Researcher: The site on this Asp23/Gls24 family envelope stress response protein from Microbacterium mixes charged and greasy side chains along a helix and a nearby strand. A binder has to cover the greasy ones without burying a charge unpaired.

The target is: MSDLEPLARRVDDALRAVDGVVDVYAARPLAARVLRTTLDADAPLSAVTENTDGLTVEVSIGVTDASPSVDTARRAAIAVGEALGGTPASLTVRVSRVVRDAGAVGAGGVA

The starting antibody Fv, our first template, is: VH: QVQLVQSGAEVKKPGSSVKVSCKASGGTLNFAFVSWVRQAPGQGLEWMGGIIPVLGIANYAQKFQGRVTITADESTSTAYMELSSLRSEDTAVYYCAREAYTSGSGAFDYWGRGTLVTVSS VL: DIQMTQSPSTLSASVGDRVTITCRASEGINNYLAWYQQKPGKAPKLLIYKASSLESGVPSRFSGSRSGTEFTLTISSLQPDDFATYYCQQSYSSVWTFGGGTKVEIK

Folding the sequences together gives this model.
Amino acid sequence: MSDLEPLARRVDDALRAVDGVVDVYAARPLAARVLRTTLDADAPLSAVTENTDGLTVEVSIGVTDASPSVDTARRAAIAVGEALGGTPASLTVRVSRVVRDAGAVGAGGVA
Amino acid sequence: QVQLVQSGAEVKKPGSSVKVSCKASGGTLNFAFVSWVRQAPGQGLEWMGGIIPVLGIANYAQKFQGRVTITADESTSTAYMELSSLRSEDTAVYYCAREAYTSGSGAFDYWGRGTLVTVSS
Amino acid sequence: DIQMTQSPSTLSASVGDRVTITCRASEGINNYLAWYQQKPGKAPKLLIYKASSLESGVPSRFSGSRSGTEFTLTISSLQPDDFATYYCQQSYSSVWTFGGGTKVEIK
Repeated sequence: MSDLEPLARRVDDALRAVDGVVDVYAARPLAARVLRTTLDADAPLSAVTENTDGLTVEVSIGVTDASPSVDTARRAAIAVGEALGGTPASLTVRVSRVVRDAGAVGAGGVA
Repeated sequence: QVQLVQSGAEVKKPGSSVKVSCKASGGTLNFAFVSWVRQAPGQGLEWMGGIIPVLGIANYAQKFQGRVTITADESTSTAYMELSSLRSEDTAVYYCAREAYTSGSGAFDYWGRGTLVTVSS
Repeated sequence: DIQMTQSPSTLSASVGDRVTITCRASEGINNYLAWYQQKPGKAPKLLIYKASSLESGVPSRFSGSRSGTEFTLTISSLQPDDFATYYCQQSYSSVWTFGGGTKVEIK
């Protein structure tokens, strides 16, 4: 079992809690599809790999159109940083889908 | 724990540019949101823009769009703000500030001491 | 850009008074509202984040609350150290904005 799989799951969980993020997708779809269909449906969606200088983190998210994608990406990056606990890393955030629904964004829009 | 050390005061002529630096000591800026906030004498706080160094993405207030450039150097843990086409109303103290790490709080928990920029003819 | 309307602009109070400062957002910002204290010649100091969460080391006489797009900073019993200018700030959008400030002066 890889040391990094629990960390990748923490990244997935952190992303799901970000305002404006409606879903998390496989960062490496082909590899993730094979893993989920043959081995483990609970395999992490985000990719975390170790390099000599630290971690490489790749994430793919769907965002609501209720706020700018850049703002949601900022919050996602901060959440990833918290999940990594200060470990040096590079980060790629892909916004793979923009969804018209507000998702989990607050009830303030009701008033 | 984290300290933001800003470059020294500057006196500039109208039409010129200024570049202010903000170096983190005791920490990194990589996953932080680092912003520049200015305050003219006797006036309120005005957010100019910010950057997330790990993403290389900067955002700017509409008022400064086209005149401000915010960058970061991850290797030196330093952020920069450059304001061009200076006018006398740009005379202000320029602060760098870092968003609190926890929970994407949306608040600045660490501030530099400020850099006075004076624009005079 | 989201506008933050802060009131009053100046407030005179005595030690021991309950002080209330308000900010109104021009549109919904959820709980992404912070309060700062600033004294002359100093950088602002964070008091409240996420509308109602008290920053570490800030006295419990400070509190924040939200009703819709209206946010309130309350000082339950004003102390001599609390004479300062207070600012609200929203961080909901990609462009952050401050309120105009409230100067709390000794009566």

Modeller: Numbering runs sequentially along each chain. All structures and binding effects here are computed from modelled interfaces, not measured.

Researcher: What happens to affinity with heavy-chain V to L at position 54, plus light-chain N to K at 30 and W to D at 96?

Modeller: Predicted affinity falls sharply. In the template, heavy-chain V54 rests on target L91, light-chain W96 lies against target R74, and light-chain N30 grazes the target. The new design has no reliable pose, so I cannot single out an edit.

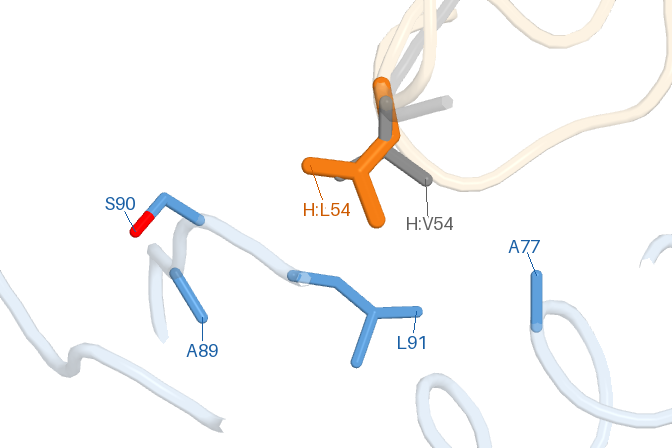
Heavy-chain V to L at position 54, overlaid on the template's pose near target A77 and L91, with the old side chain gray, the new one orange and the target blue. Only one of the repeated predictions is pictured each time, with dashes for its possible hydrogen bonds; the text counts only contacts that most of the models share.

Researcher: What does light-chain N to S at position 30 do alone?

Modeller: It leaves predicted affinity about the same, so the template stays. The asparagine only brushes target D19 and G108, and serine makes no lasting contact, suggesting a peripheral position.

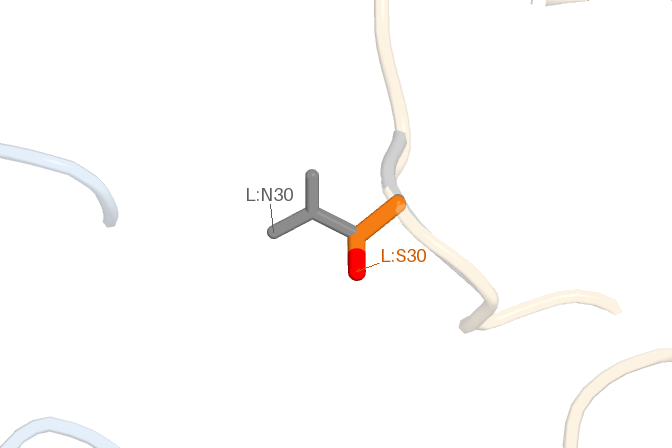
Light-chain N to S at position 30, with the old binder overlaid on the new pose and no target residue close enough to draw.

Researcher: Would heavy-chain A to L at position 32 and V to I at 54, with light-chain Y to L at 92, compromise the hold?

Modeller: Yes, severely, in the prediction. Heavy-chain A32 has no regular target contact, V54 meets target L91, and light-chain Y92 hydrogen-bonds to target R75 through its backbone. Leucine could keep such a bond in principle, but no dependable pose emerges to check.

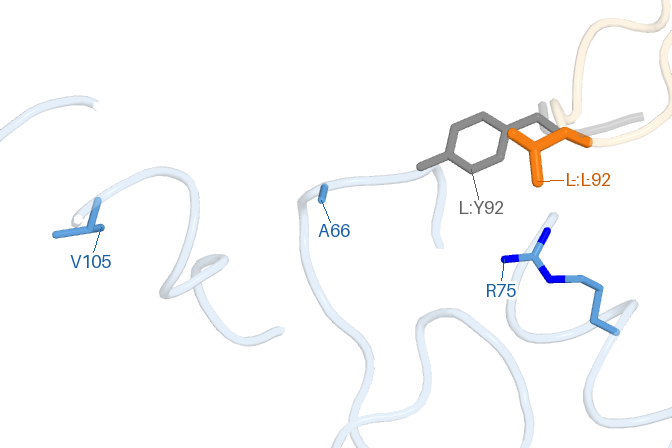
Light-chain Y to L at position 92, near target A66, R75 and V105.

Researcher: What happens with just heavy-chain V to S at position 54?

Modeller: Predicted affinity drops steeply, and the pose becomes uncertain. Serine is smaller and polar, so it probably cannot replace valine's greasy contact with target L91. Leucine and isoleucine came with other edits, so their own effects remain unknown.

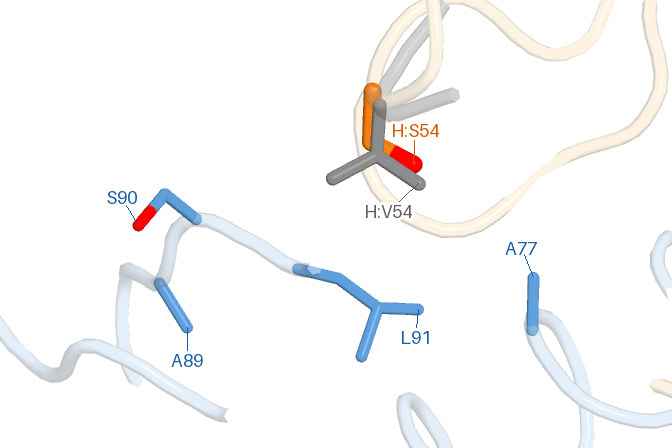
Heavy-chain V to S at position 54, overlaid on the template's pose near target A77 and L91.

Researcher: What do heavy-chain I to E at position 52 and S to Y at 103 do?

Modeller: They greatly reduce predicted affinity. I52 lies against target R74, and the backbone of S103 bonds to target E82. Glutamate beside arginine sounds attractive, but heavy-chain E99 already pairs with R74. Extra charge or tyrosine's bulk might interfere; without a trustworthy pose, that is conjecture.

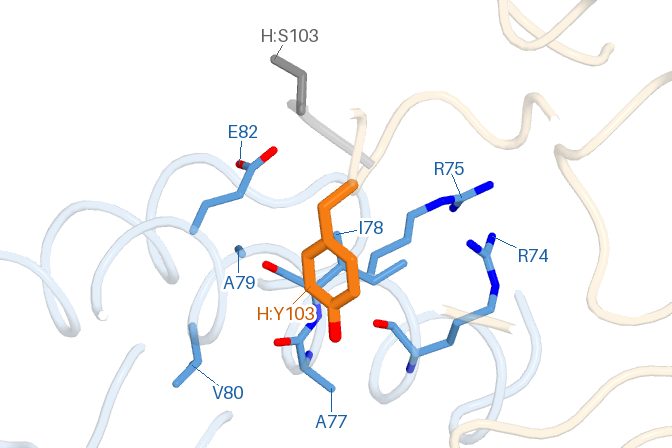
Heavy-chain S to Y at position 103, overlaid on the template's pose near target R75, I78 and E82.

Researcher: Would heavy-chain I to L at position 52 with V to S at 54 weaken the hold?

Modeller: Yes, the modelled hold is far weaker, with no settled pose. These positions normally meet target R74 and L91. Serine at 54 does comparable damage alone, so we learn little about the leucine.

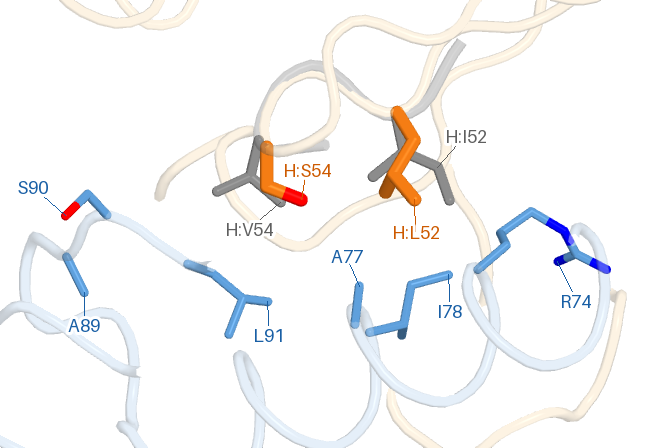
Heavy-chain I to L at position 52 and V to S at 54, near target R74 and L91.

Researcher: What happens with heavy-chain F to Y at position 31 and V to I at 34, plus light-chain Y to L at 92?

Modeller: Computed affinity falls a long way, and no pose is convincing. Heavy-chain F31 sits among target G81, L84, A89 and L91, a nonpolar patch that may not suit a hydroxyl. Heavy-chain V34 makes no steady contact and light-chain Y92 bonds to target R75, but either edit could contribute.

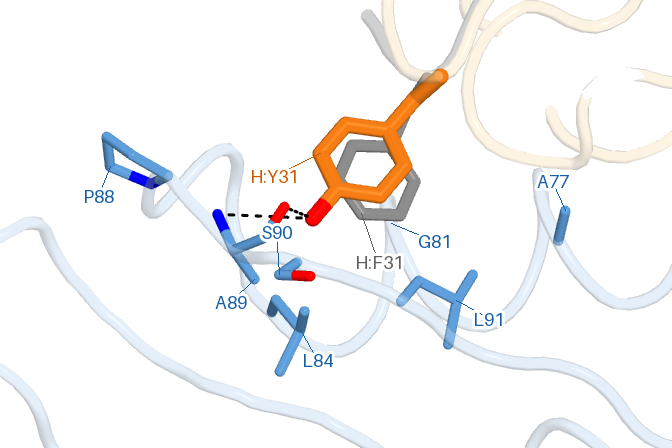
Heavy-chain F to Y at position 31, near target G81, L84, A89 and L91.

Researcher: What does heavy-chain I to T at position 52 do?

Modeller: It raises predicted affinity greatly, and this design becomes the template. Isoleucine presses on target R74, whereas threonine only skims R74 and A77. Light-chain Y32 also stops packing against target D19. Contacts alone don't explain the gain; perhaps a smaller, polar neighbour gives the arginine room.

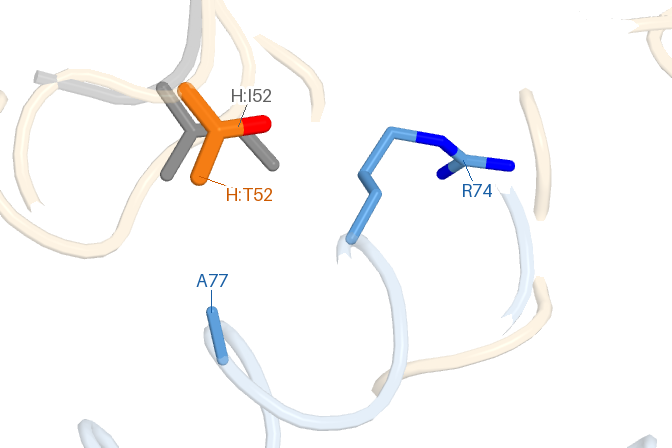
Heavy-chain I to T at position 52, near target R74 and A77.

Researcher: Would heavy-chain F to I at position 31 and Y to L at 101 compromise the hold?

Modeller: Yes, heavily, by prediction, leaving no credible pose. The F31 ring now also covers target V80, while Y101 merely brushes target I78 and E82. I suspect the lost ring, though the edits are not separated.

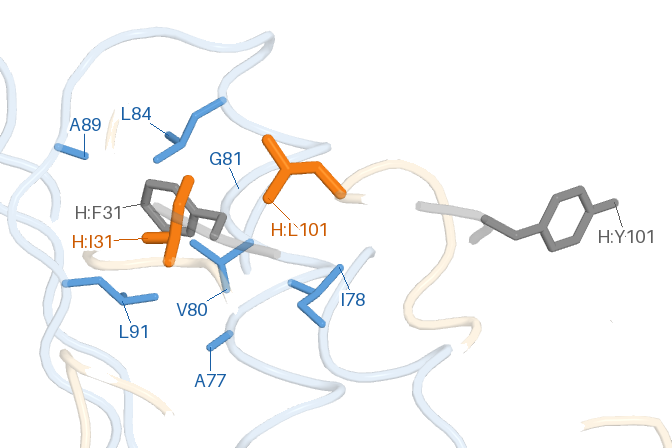
Heavy-chain F to I at position 31 and Y to L at 101, near target I78, L84 and L91.

Researcher: What happens with heavy-chain F to Y at position 31 and light-chain Y to K at 32?

Modeller: Predicted affinity plunges, and the pose is unresolved. Heavy-chain F31 again gains a hydroxyl in its nonpolar patch, and light-chain Y32 gives up the group that hydrogen-bonds to target D19. Lysine could pair with aspartate, but nothing shows that it does.

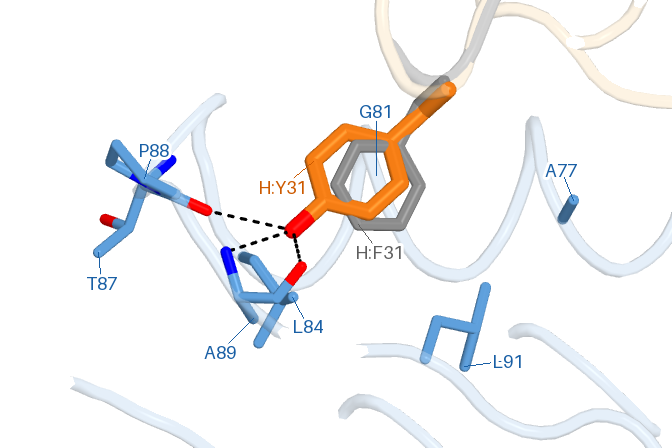
Heavy-chain F to Y at position 31, near target G81, L84 and L91.

Researcher: What does heavy-chain N to Y at position 59 do?

Modeller: It reduces predicted affinity, so the template stands. Tyrosine packs against target V70, which asparagine hardly reaches, and heavy-chain F31 and Y101 gain contact with target A77 and I78 respectively. But hydrogen bonds vanish between heavy-chain N30 and target A89, and between light-chain S94 and target D71. The bulky ring may shift the binder.

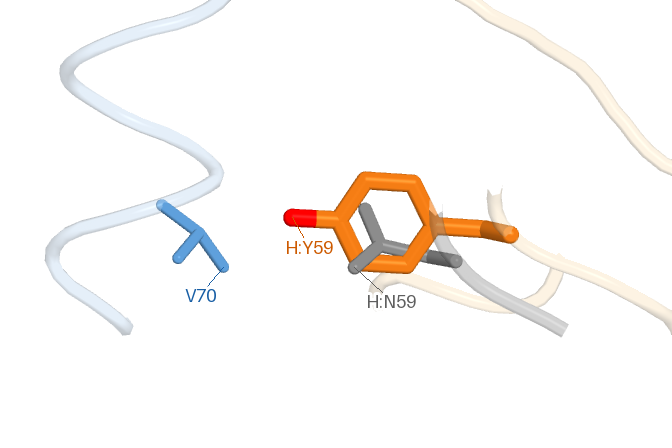
Heavy-chain N to Y at position 59, beside target V70.

Researcher: Would heavy-chain F to W at position 33 and Y to P at 101 loosen the hold?

Modeller: Yes, the expected hold is much weaker, with no reliable pose. F33 lies against target R74, where tryptophan may be too large. Y101 touches the target only lightly, but proline could distort its loop.

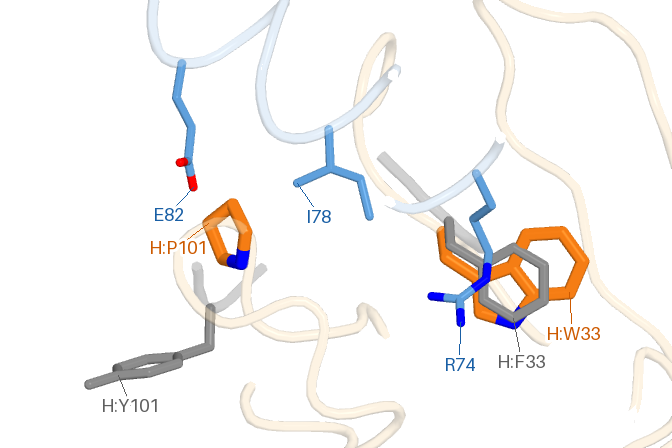
Heavy-chain F to W at position 33 and Y to P at 101, near target R74, I78 and E82.

Researcher: What happens with heavy-chain A to L at position 32 and T back to I at 52, plus light-chain S to G at 91?

Modeller: Predicted affinity falls sharply, and the pose is in doubt. Heavy-chain A32 has no steady contact, while heavy-chain T52 and light-chain S91 graze target R74. Undoing the threonine probably costs something, but the starting design docks with isoleucine, so the other edits may also matter.

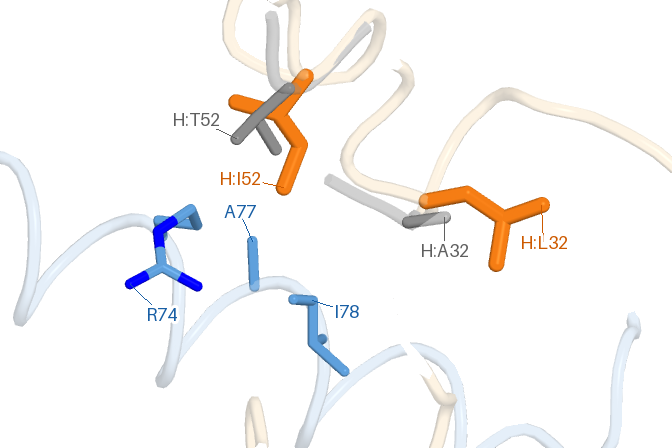
Heavy-chain T to I at position 52 and A to L at 32, near target R74, A77 and I78.

Researcher: What does heavy-chain F to L at position 31 do alone?

Modeller: It cuts predicted affinity drastically and leaves no dependable pose. Leucine is greasy too, so the patch from target V80 to L91 seems to need phenylalanine's broad, flat shape. That fits the designs carrying isoleucine or tyrosine here.

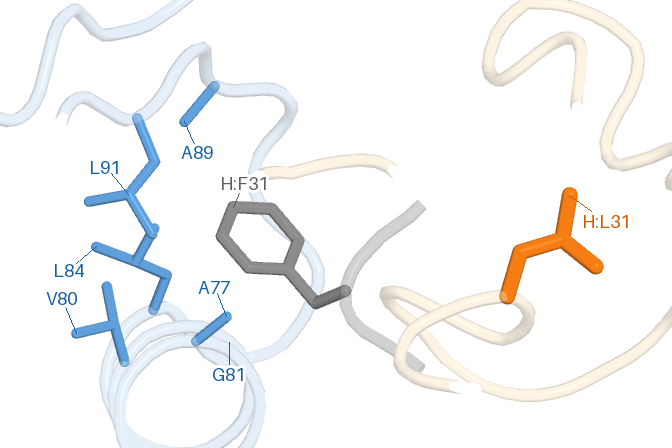
Heavy-chain F to L at position 31, overlaid on the template's pose near target V80, L84 and L91.

Researcher: Would heavy-chain N to T at position 59 and S to G at 103 compromise the hold?

Modeller: Unlikely; the predicted hold tightens, and both edits enter the template. Position 59 stops brushing target V70, and 103 keeps only a light touch on target R75. Heavy-chain F31 gains target A77. The hydrogen bonds lost with tyrosine at 59 disappear here too, so their loss hardly explains that result. Small side chains may ease the fit, but neither edit can take sole credit.

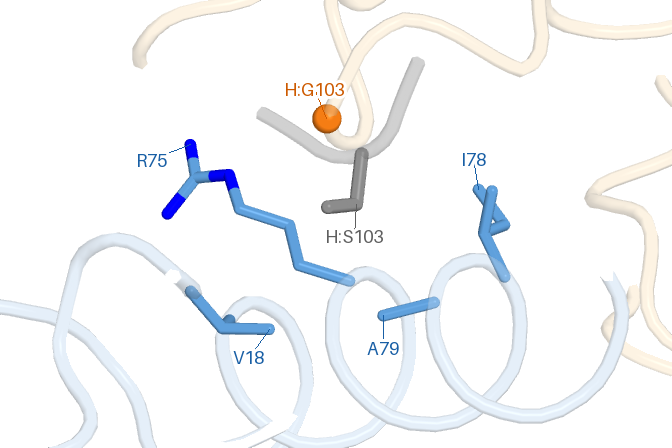
Heavy-chain S to G at position 103, near target R75, I78 and A79.

Researcher: What happens with heavy-chain F to L at position 33?

Modeller: Predicted affinity falls, and we keep the template. Leucine still meets target R74, and light-chain S94 regains its backbone bond to target D71. An aromatic face probably suits arginine's flat, charged end better than leucine does.

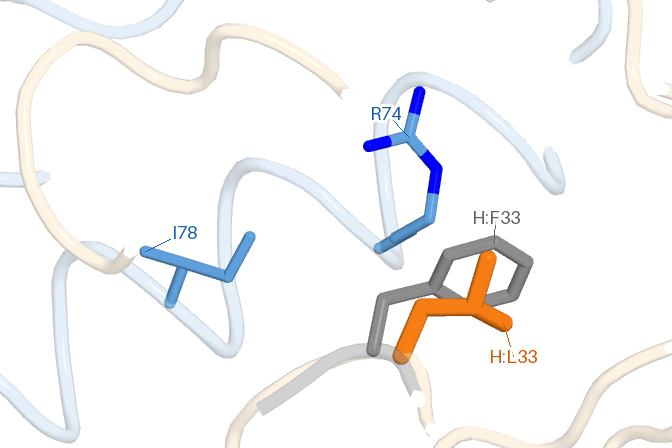
Heavy-chain F to L at position 33, near target R74 and I78.

Researcher: What do heavy-chain T to V at position 102 and G to Y at 104, with light-chain Y to N at 32, do?

Modeller: They raise predicted affinity, and all are carried forward. Threonine at 102 has no steady contact in the template, whereas valine packs on target I78 and A79, and its backbone bonds to E82. Heavy-chain position 104 loses its light contacts, and light-chain position 32 lets go of target D19 and R75. Valine's greasy fit is a plausible cause, though it is not isolated.

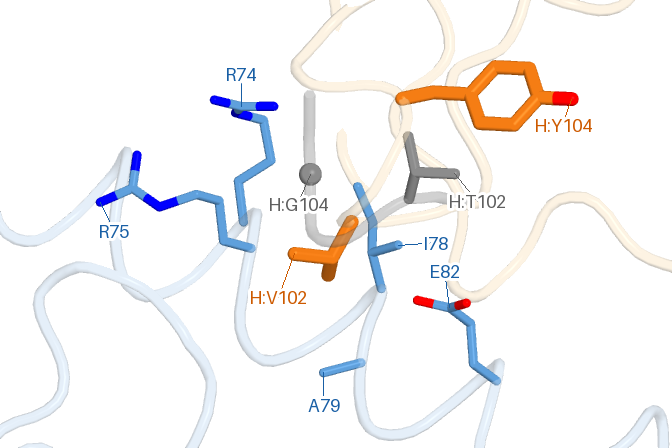
Heavy-chain T to V at position 102 and G to Y at 104, near target I78, A79 and E82.

Researcher: Which design is best overall?

Modeller: That one, predicted to bind far better than the start, with a confidently modelled interface. It carries heavy-chain T52, T59, V102, G103 and Y104, and light-chain N32.

Its sequences are: VH: QVQLVQSGAEVKKPGSSVKVSCKASGGTLNFAFVSWVRQAPGQGLEWMGGITPVLGIATYAQKFQGRVTITADESTSTAYMELSSLRSEDTAVYYCAREAYVGYSGAFDYWGRGTLVTVSS VL: DIQMTQSPSTLSASVGDRVTITCRASEGINNNLAWYQQKPGKAPKLLIYKASSLESGVPSRFSGSRSGTEFTLTISSLQPDDFATYYCQQSYSSVWTFGGGTKVEIK

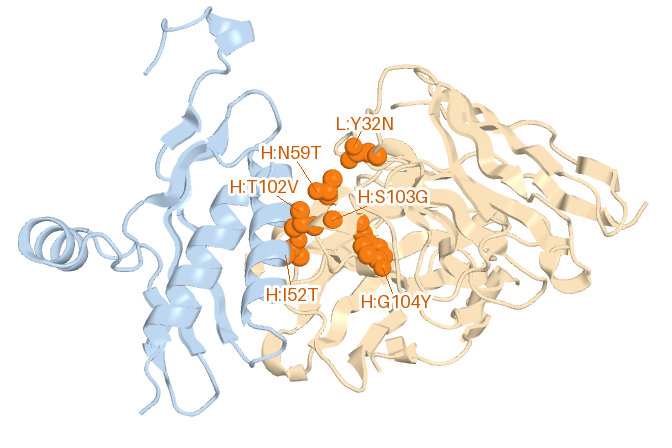
The final complex, with the target pale blue, the binder pale orange and side chains that differ from the start as orange spheres.

Researcher: So what does this target want from a binder?

Modeller: The predictions favor nonpolar cover for the helix and strand. On the heavy chain, that means phenylalanine at 31 against target A77, V80, G81, L84, A89 and L91, valine at 54 on L91, and probably valine at 102 on I78 and A79. Heavy-chain L55 and I57 extend the cover toward target V93 and V70, though neither is varied here.

Around target R74, they favor the salt bridge from heavy-chain E99, the rings of heavy-chain F33 and light-chain W96, and a small threonine at heavy-chain 52. Hydrogen bonds to target D71 and E82 complete the interface. They argue against leucine at heavy-chain 31 or 33, serine at 54 and tyrosine at 59, and against assuming that more contact means higher predicted affinity.